Designing a small protein binder for a DUF4174 domain

How does a helical protein hold on to a surface that mixes oily and charged chemistry? The site on this target, a DUF4174 domain-containing protein from tetrapods, has aromatic and aliphatic side chains on its strands, prolines and threonines in its loops, and arginines nearby. A binder must cover nonpolar surface without stranding polar groups away from water. All structures and binding outcomes here come from a computer model, and none is measured in the laboratory.

Target sequence: MSIIIFFAMSNTVMKINVVLRNAVEFLDQFYEKRRIVVLSTPTAADFYYRLQVGTLQQAQCGLDLRHVTVIELFGVYPTYIGRIGRMLLPPALGLQLRLLLRIPENRYQMVVLDKHGVDKERYIMPINNSDLFTLIDGFPLRKDEMKFQAEVGHTCN

Starting binder, 88 residues: SNEELVEQFLEAVENGDLEGVMEAYLEFVEENGADAPREFRRVIKSKVDDDYRGALLNIIFIVLDELKDEDEEAYENFKALKEVVEED

Predicted starting complex, target first:
Amino acid sequence: MSIIIFFAMSNTVMKINVVLRNAVEFLDQFYEKRRIVVLSTPTAADFYYRLQVGTLQQAQCGLDLRHVTVIELFGVYPTYIGRIGRMLLPPALGLQLRLLLRIPENRYQMVVLDKHGVDKERYIMPINNSDLFTLIDGFPLRKDEMKFQAEVGHTCN
Amino acid sequence: SNEELVEQFLEAVENGDLEGVMEAYLEFVEENGADAPREFRRVIKSKVDDDYRGALLNIIFIVLDELKDEDEEAYENFKALKEVVEED
């Protein structure tokens, strides 16, 4: 049984199948469509996680402009659970994502993937949005996106 | 029954169904009134042998974040559950 959920981050609506228990298949849905920021934490109460998620929320336009999907993973026995915005990820998928990306369960970590699913950078402490956007603006496909966005006036201010 | 509603809640989590999670608990509140948070904790502890608190608190966090500024009554019901689970 497959559940297809529309996920809207800005002006883009994307179908995401979250019933998949195969993390590779799951991530392939984003290939050449979305960059991914994975926030992994043992608990939602983690100080670094809360600071980072709050920081990202302040720059939603900048994230949308860069086609960033934020995936949040919570490592809690017996249930590993995750979410993308308002969409809950099944525990099995959350576990498989951590295994695939080699994310430790016992501490906060942020992983940044480009549109080809390549692991570009990891952080064990929160970073500000300026540094994140500078990193992403150097990723494959971003230069052409920036040129097009400038031509059509798609900006955050 | 209370057992059936908790099973619905857990099944909704397994399926990634946030609406189902909220509906199951809110129906549990309708069935149990003011005792709902403590009764839910009691029943869920009987179904999860290990540390239920971490898993449940993470689910409640997601629900509270979704309900903020959308449904004050539902938000308060889940906040009350959070407080009871934190006591344990």
């Amino acid at each position: 049984m497959s559940i297809i959920i529309f996920f809207a981050m800005s002006n883009t609506v994307m179908k995401i199948n979250v019933v998949l228990r195969n993390a590779v298949e799951f991530l392939d849905q984003f290939y050449e469509k979305r960059r991914i920021v994975v926030l992994s934490t043992p608990t939602a109460a983690d100080f670094y996680y809360r600071l980072q998620v709050g920081t990202l929320q302040q720059a939603q336009c900048g994230l949308d402009l860069r086609h960033v999907t934020v995936i949040e993973l919570f490592g809690v026995y017996p249930t590993y659970i995750g979410r993308i915005g308002r969409m809950l990820l099944p525990p099995a998928l959350g576990l498989q994502l951590r295994l695939l990306l080699r994310i430790p369960e016992n501490r906060y970590q942020m992983v940044v993937l480009d549109k080809h699913g390549v692991d570009k950078e990891r952080y064990i402490m929160p970073i500000n949005n300026s540094d994140l956007f500078t990193l992403i603006d150097g990723f494959p496909l971003r230069k052409d996106e920036m040129k097009f966005q400038a031509e059509v006036g798609h900006t955050c201010n | 029954s209370n057992e059936e509603l908790v099973e619905q809640f857990l099944e909704a989590v397994e399926n990634g169904d946030l609406e189902g999670v909220m509906e199951a608990y809110l129906e549990f509140v309708e069935e149990n009134g003011a005792d709902a948070p403590r009764e839910f904790r009691r029943v869920i502890k009987s179904k999860v042998d290990d540390d239920y608190r971490g898993a449940l608190l993470n689910i409640i966090f997601i629900v509270l974040d979704e309900l903020k500024d959308e449904d004050e009554e539902a938000y308060e019901n889940f906040k009350a559950l959070k407080e009871v689970v934190e006591e344990d």

The binder meets the target mainly through its fourth helix. Each trial makes one or more replacements in the reference, the best design so far, which is initially the starting binder.

Trial 1. Binder A55, in helix 4, only grazes target V76 and T79. What is the expected effect of A55V on binding? Result: Expected to make little difference, so the reference stays. Valine rests against T79, the backbone of binder G16 hydrogen-bonds to that of target L88, and binder L18 settles against target R86 and L88. These added contacts bring no clear gain, perhaps because valine is less suited to a helix than alanine.

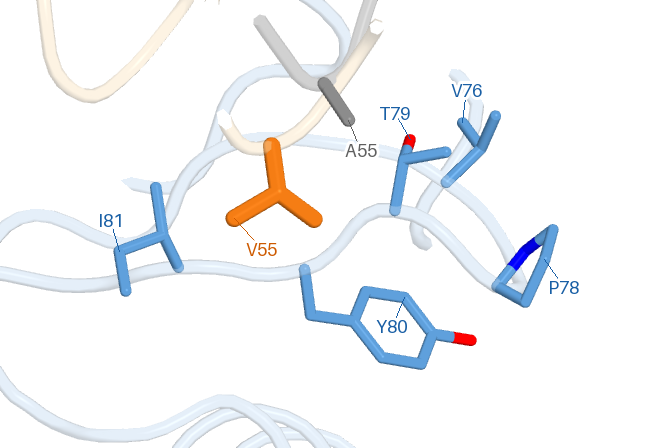
A55V near target V76, T79 and I81, with the old side chain gray, the new one orange and target residues blue. Here and below, any dashes link polar atoms that lie close in one sampled model; some don't hold up in repeat predictions, and the text doesn't count them.

Trial 2. Binder V13, in helix 1, lies against target P91. Nearby, binder E14 skims target P90 and P91, and loop residue G16 skims L88 and P90. Binder F61, in helix 4, covers target A44, Y49 and F74. Do V13F, E14Q, G16S and F61L together make the binder bind better? Result: No, it is predicted to bind worse. The binder shifts, with F13 reaching target I81, S16 meeting L88 and Q14 holding no lasting contact. L61 touches target A44 and A45 but neither aromatic ring, and binder N58 leaves F74. A new salt bridge forms between binder D65 and target R50, but the lost aromatic packing may matter more. No single replacement can be blamed.

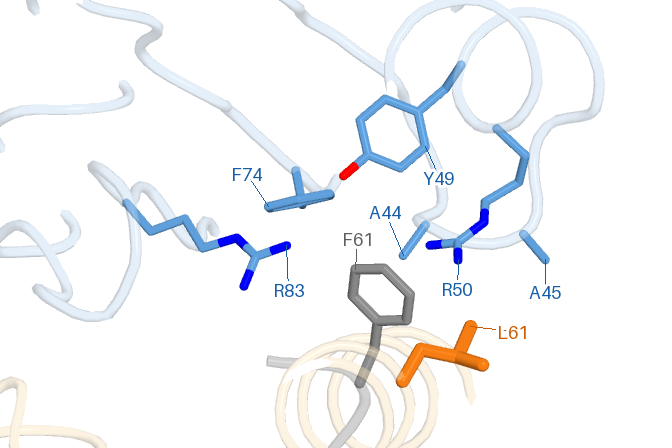
F61L among target A44, A45, Y49 and F74.

Trial 3. In helix 4, binder D50 has no stable partner on the target, while I62 nestles against target F74, R83 and L88. How does D50N with I62M look for binding? Result: Very poor; predicted binding deteriorates sharply, and the model finds no reliable placement for the binder. Flexible methionine may fill this hollow less well than branched isoleucine, although the charge lost at position 50 could also contribute.

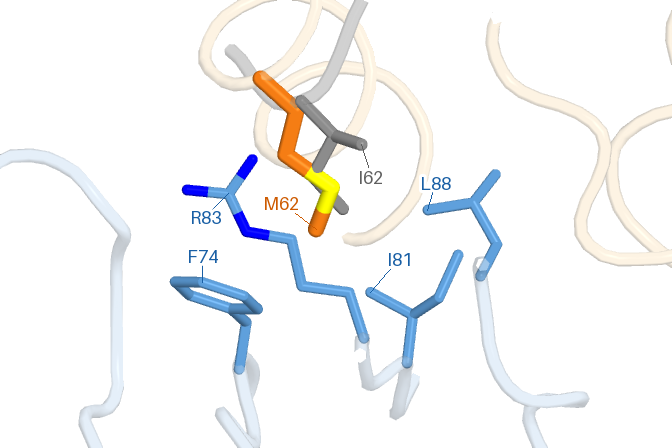
I62M beside target F74, I81, R83 and L88.

Trial 4. Binder V13 touches target P91, and G54, in helix 4, brushes V76. Farther along that helix, D65 and E66 form salt bridges with target R83 and R86, respectively. What is the expected effect of V13Y, G54R, D65S and E66P? Result: Expected to diminish binding greatly. No dependable complex emerges. Proline can disrupt a helix, and removing two acids while adding an arginine may suit this arginine-bearing surface poorly, but these effects cannot be separated.

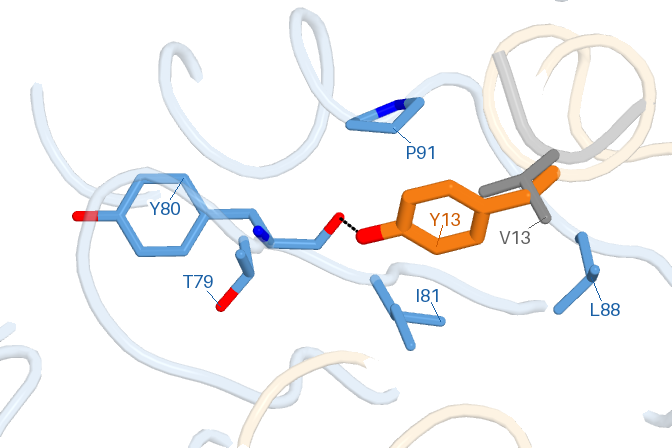
V13Y near target I81, L88 and P91.

Trial 5. Binder G16 and helix 2 residue L18 both lightly touch target L88. Binder N58, in helix 4, hydrogen-bonds to the backbone of target A44 and leans on F74 and V76, while I62 meets F74, R83 and L88. Do G16L, L18Q, N58E and I62Q improve binding? Result: No, predicted binding is far worse, and the binder's position becomes uncertain. Glutamate cannot donate a hydrogen bond as asparagine does, and the glutamines bring polar groups to oily surface. Either could plausibly hurt.

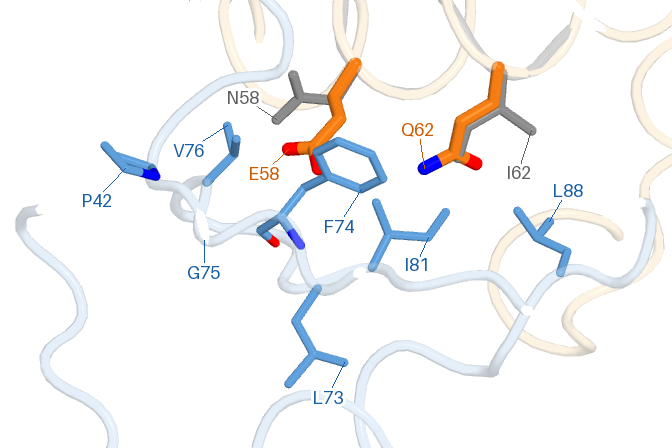
N58E and I62Q near target P42, F74, V76 and L88, with the variant laid onto the earlier design's pose.

Trial 6. Binder V13 sits against target P91, and G54, having no side chain, scarcely reaches V76. How does V13I with G54L look for binding? Result: Promising; modelled binding improves, and this design becomes the reference. L54 lies against target T43, while I13 makes only light contact with I81, L88 and P91. Binder D51 now meets target P78, and I59 reaches L88. Leucine probably adds packing and steadies the helix better than glycine, though the credit belongs to the pair.

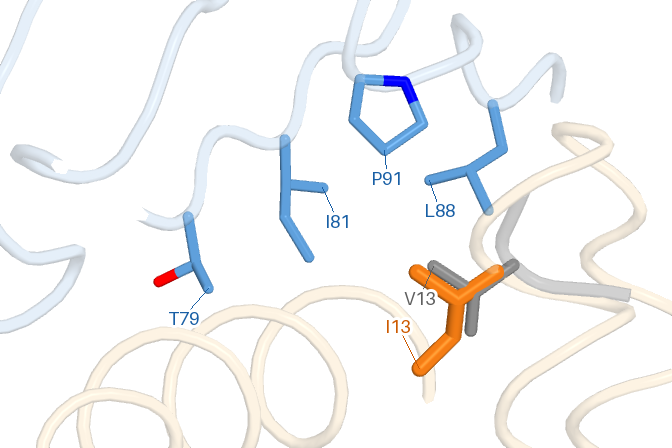
V13I near target T79, I81, L88 and P91.

Trial 7. Binder I59, in helix 4, bears on target I81 and L88. What is the expected effect of I59H? Result: Expected to weaken binding severely, with no trustworthy arrangement of the two proteins. This lone replacement offers a clear lesson: a flat, polar ring is probably a poor substitute for an aliphatic side chain against two aliphatic partners.

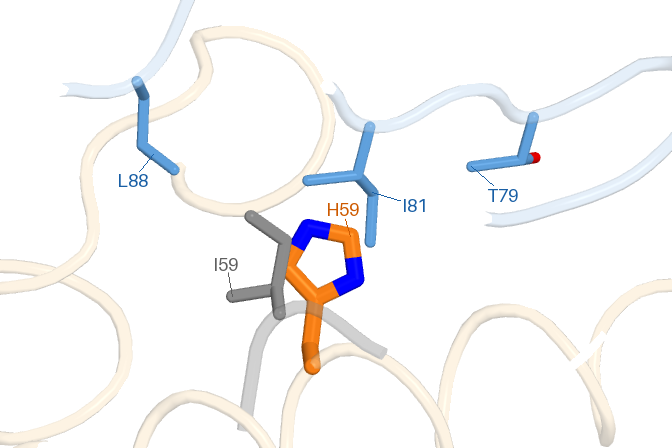
I59H beside target T79, I81 and L88.

Trial 8. Binder Y52, in helix 4, rests on target T79. Does Y52K make the binder bind better? Result: No, it binds worse in the prediction. Lysine still touches T79, and binder E66 gains a hydrogen bond involving backbone with target R86, but binder I59 loses L88. The tyrosine ring may help seat the helix in a way that a flexible, charged chain does not.

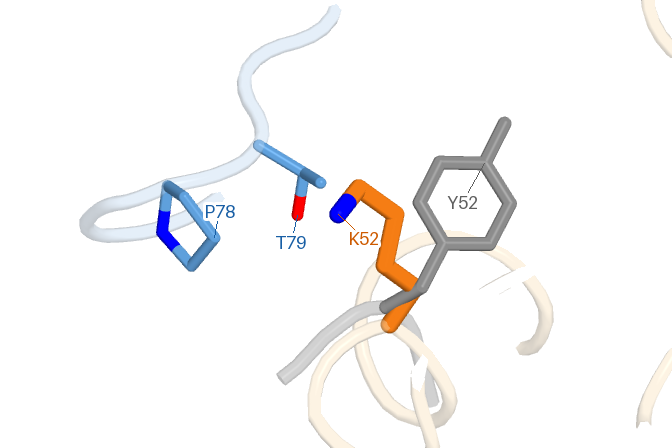
Y52K next to target P78 and T79.

Trial 9. In the reference, binder F61 contacts target A44 and Y49, and I62 contacts F74 and R83. How does F61H with I62L look for binding? Result: Very poor; computed binding falls steeply. H61 keeps A44 but loses Y49, L62 keeps both partners, and a salt bridge between binder E66 and target R83 disappears. As in trial 2, replacing the phenylalanine goes with losing Y49, which suggests that its large nonpolar ring matters. The altered branching at position 62 may also cost something.

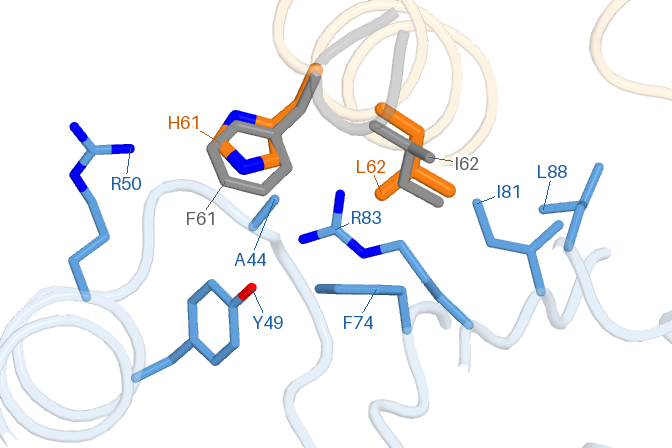
F61H and I62L among target A44, Y49, F74, R83 and L88.

Trial 10. Binder A55 now sits against target T79, while D65 lies along R83 and pairs with its charge. What is the expected effect of A55Q and D65N? Result: Expected to diminish binding. Q55 retains T79, but N65 hardly touches R83. Asparagine has nearly the shape of aspartate without its charge, so the missing salt bridge is a likely cause, though glutamine's bulk may share the blame.

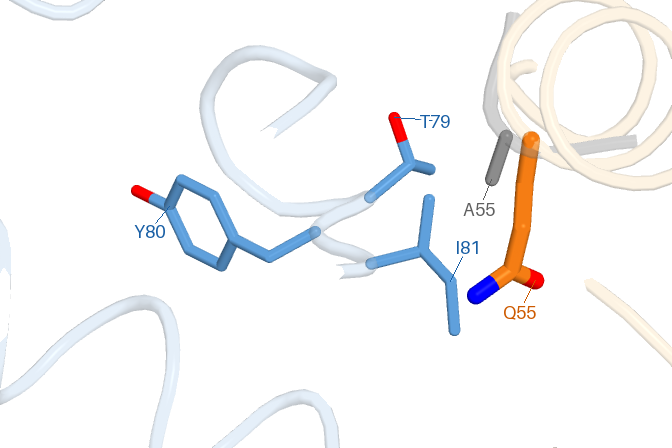
A55Q beside target T79, Y80 and I81.

Trial 11. Binder N58 hydrogen-bonds to the backbone of target P42 and A44 and touches F74, and F61 covers A44 and Y49. Binder E14 grazes target P90 and P91, while loop residue E70 has no regular partner. Do E14R, N58S, F61T and E70L help binding? Result: No, predicted binding drops drastically, and the model cannot place the binder with confidence. Serine may be too short for asparagine's hydrogen bonds, and threonine too small to replace a ring, but neither is tested alone.

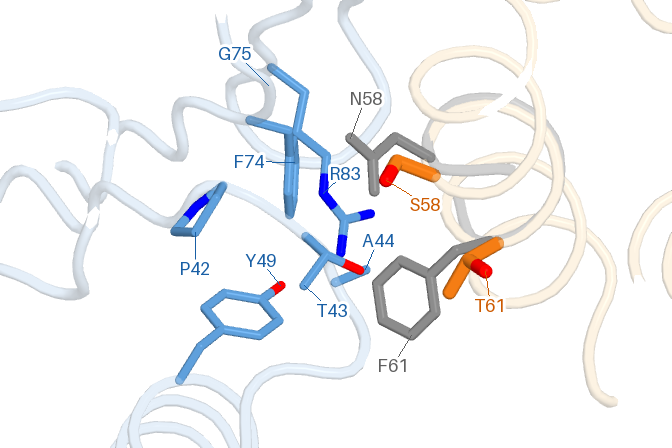
N58S and F61T near target P42, A44, Y49 and F74, with the variant laid onto the earlier design's pose.

Trial 12. Binder E19 in helix 2, K47 in helix 3 and V48 in the following loop make no sustained contact with the target. D51, in helix 4, lies against target P78. How do E19D, K47Q, V48T and D51A look for binding? Result: Promising; predicted binding improves, and all four enter the reference. A51 keeps P78, and the others remain off the interface. Alanine may suit the nonpolar proline ring better than a charged group does, but the contacts alone do not explain the gain.

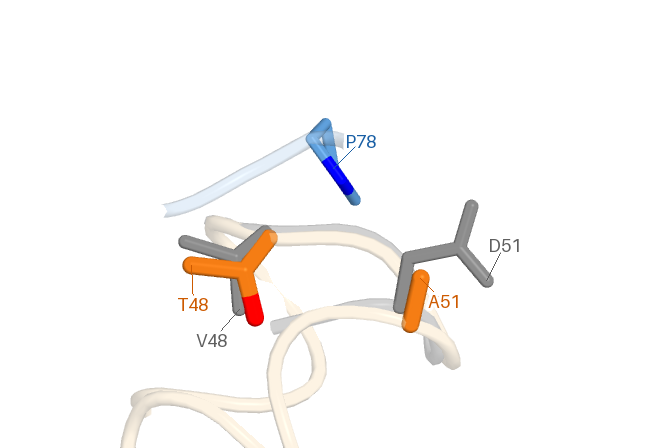
D51A and V48T, shown with target P78.

Trial 13. Binder loop residue D17 brushes target L88, and L54 rests against T43. What is the expected effect of D17W and L54S? Result: Expected to reduce binding greatly. Despite its size, W17 still only skims L88. S54 loses hold of the target, and binder N58 loses its hydrogen bond to P42. Binder L18 and D19 gain contact with target R86, the latter through a salt bridge, without rescuing the design. Read with trial 6, this suggests that leucine at position 54 supports the neighbouring hydrogen bonding.

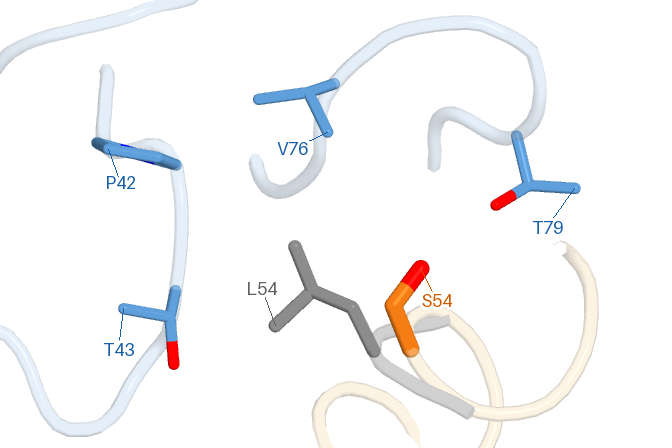
L54S near target P42, T43, V76 and T79.

Trial 14. Binder L18 presses against target L88, and E66 both touches R86 and forms a salt bridge with it. Do L18Y and E66Y make the binder bind better? Result: No, modelled binding is worse. Y18 only grazes R86 and L88, while Y66 lies against R86 and binder E70 takes over the salt bridge. Since R86 still has a charged partner, the loosened leucine contact is a plausible cause, though bulk at position 66 could also interfere.

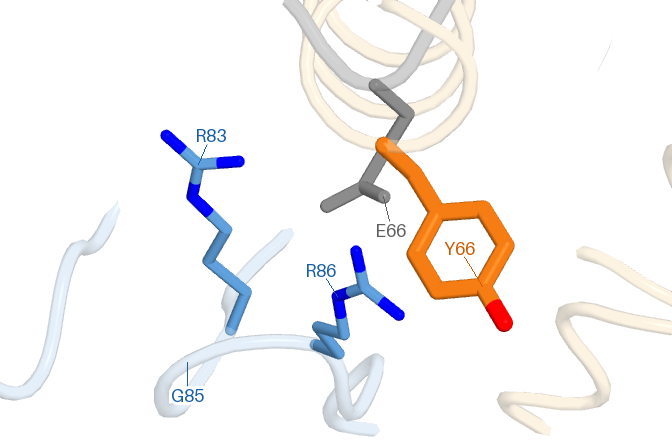
E66Y beside target R83, G85 and R86.

Trial 15. Binder E66 lies against target R86 and pairs with its charge. How does E66A look for binding? Result: Promising; predicted binding improves, and the replacement joins the reference. A66 scarcely touches R86, so the salt bridge is dispensable in this design. The contacts do not account for the gain. An exposed ion pair may be worth little in water, while alanine favors a helix.

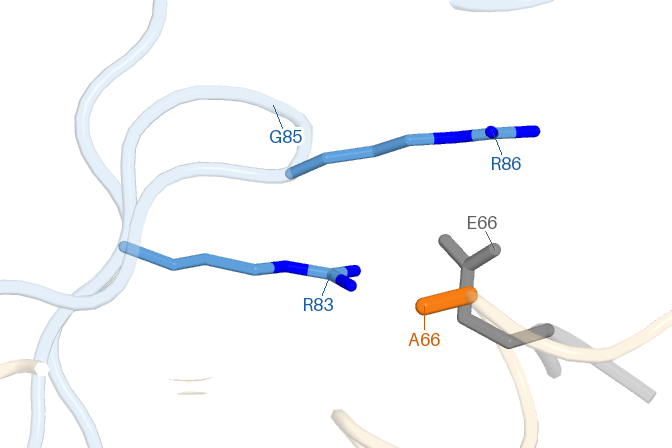
E66A beside target R83, G85 and R86.

The best design overall is that of trial 15, which carries V13I, E19D, K47Q, V48T, D51A, G54L and E66A. It is predicted to bind far better than the starting binder, and its interface is modelled with confidence.

Final binder sequence: SNEELVEQFLEAIENGDLDGVMEAYLEFVEENGADAPREFRRVIKSQTDDAYRLALLNIIFIVLDALKDEDEEAYENFKALKEVVEED

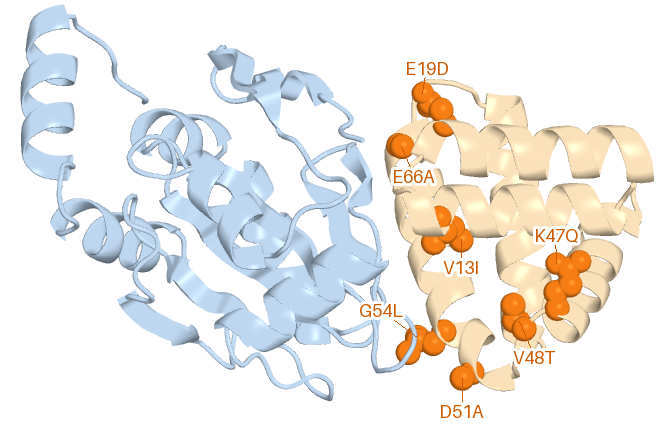
The final complex, with the target pale blue, the binder pale orange and side chains that differ from the start as orange spheres.

What, then, does this target want? The predictions favor a nonpolar face on binder helix 4: I59 against target I81 and L88, I62 against F74, R83 and L88, and the ring of F61 across A44, Y49 and F74. Around that core, they favor binder L54 on target T43 and binder L18 on target L88. Alanine suffices at binder position 55, facing T79, where valine adds no clear benefit.

The favored polar contacts are specific. Binder N58 supplies hydrogen bonds to the backbone of target P42 and A44, and D65 supplies a negative charge for R83. At binder position 66, alanine is preferred to a glutamate paired with R86.

The predictions argue most directly against histidine at binder position 59 and lysine in place of Y52. With less certainty, because those replacements come in groups, they discourage replacing N58, F61 or I62, shrinking L54, neutralizing D65, or putting a polar or bulkier side chain in place of L18.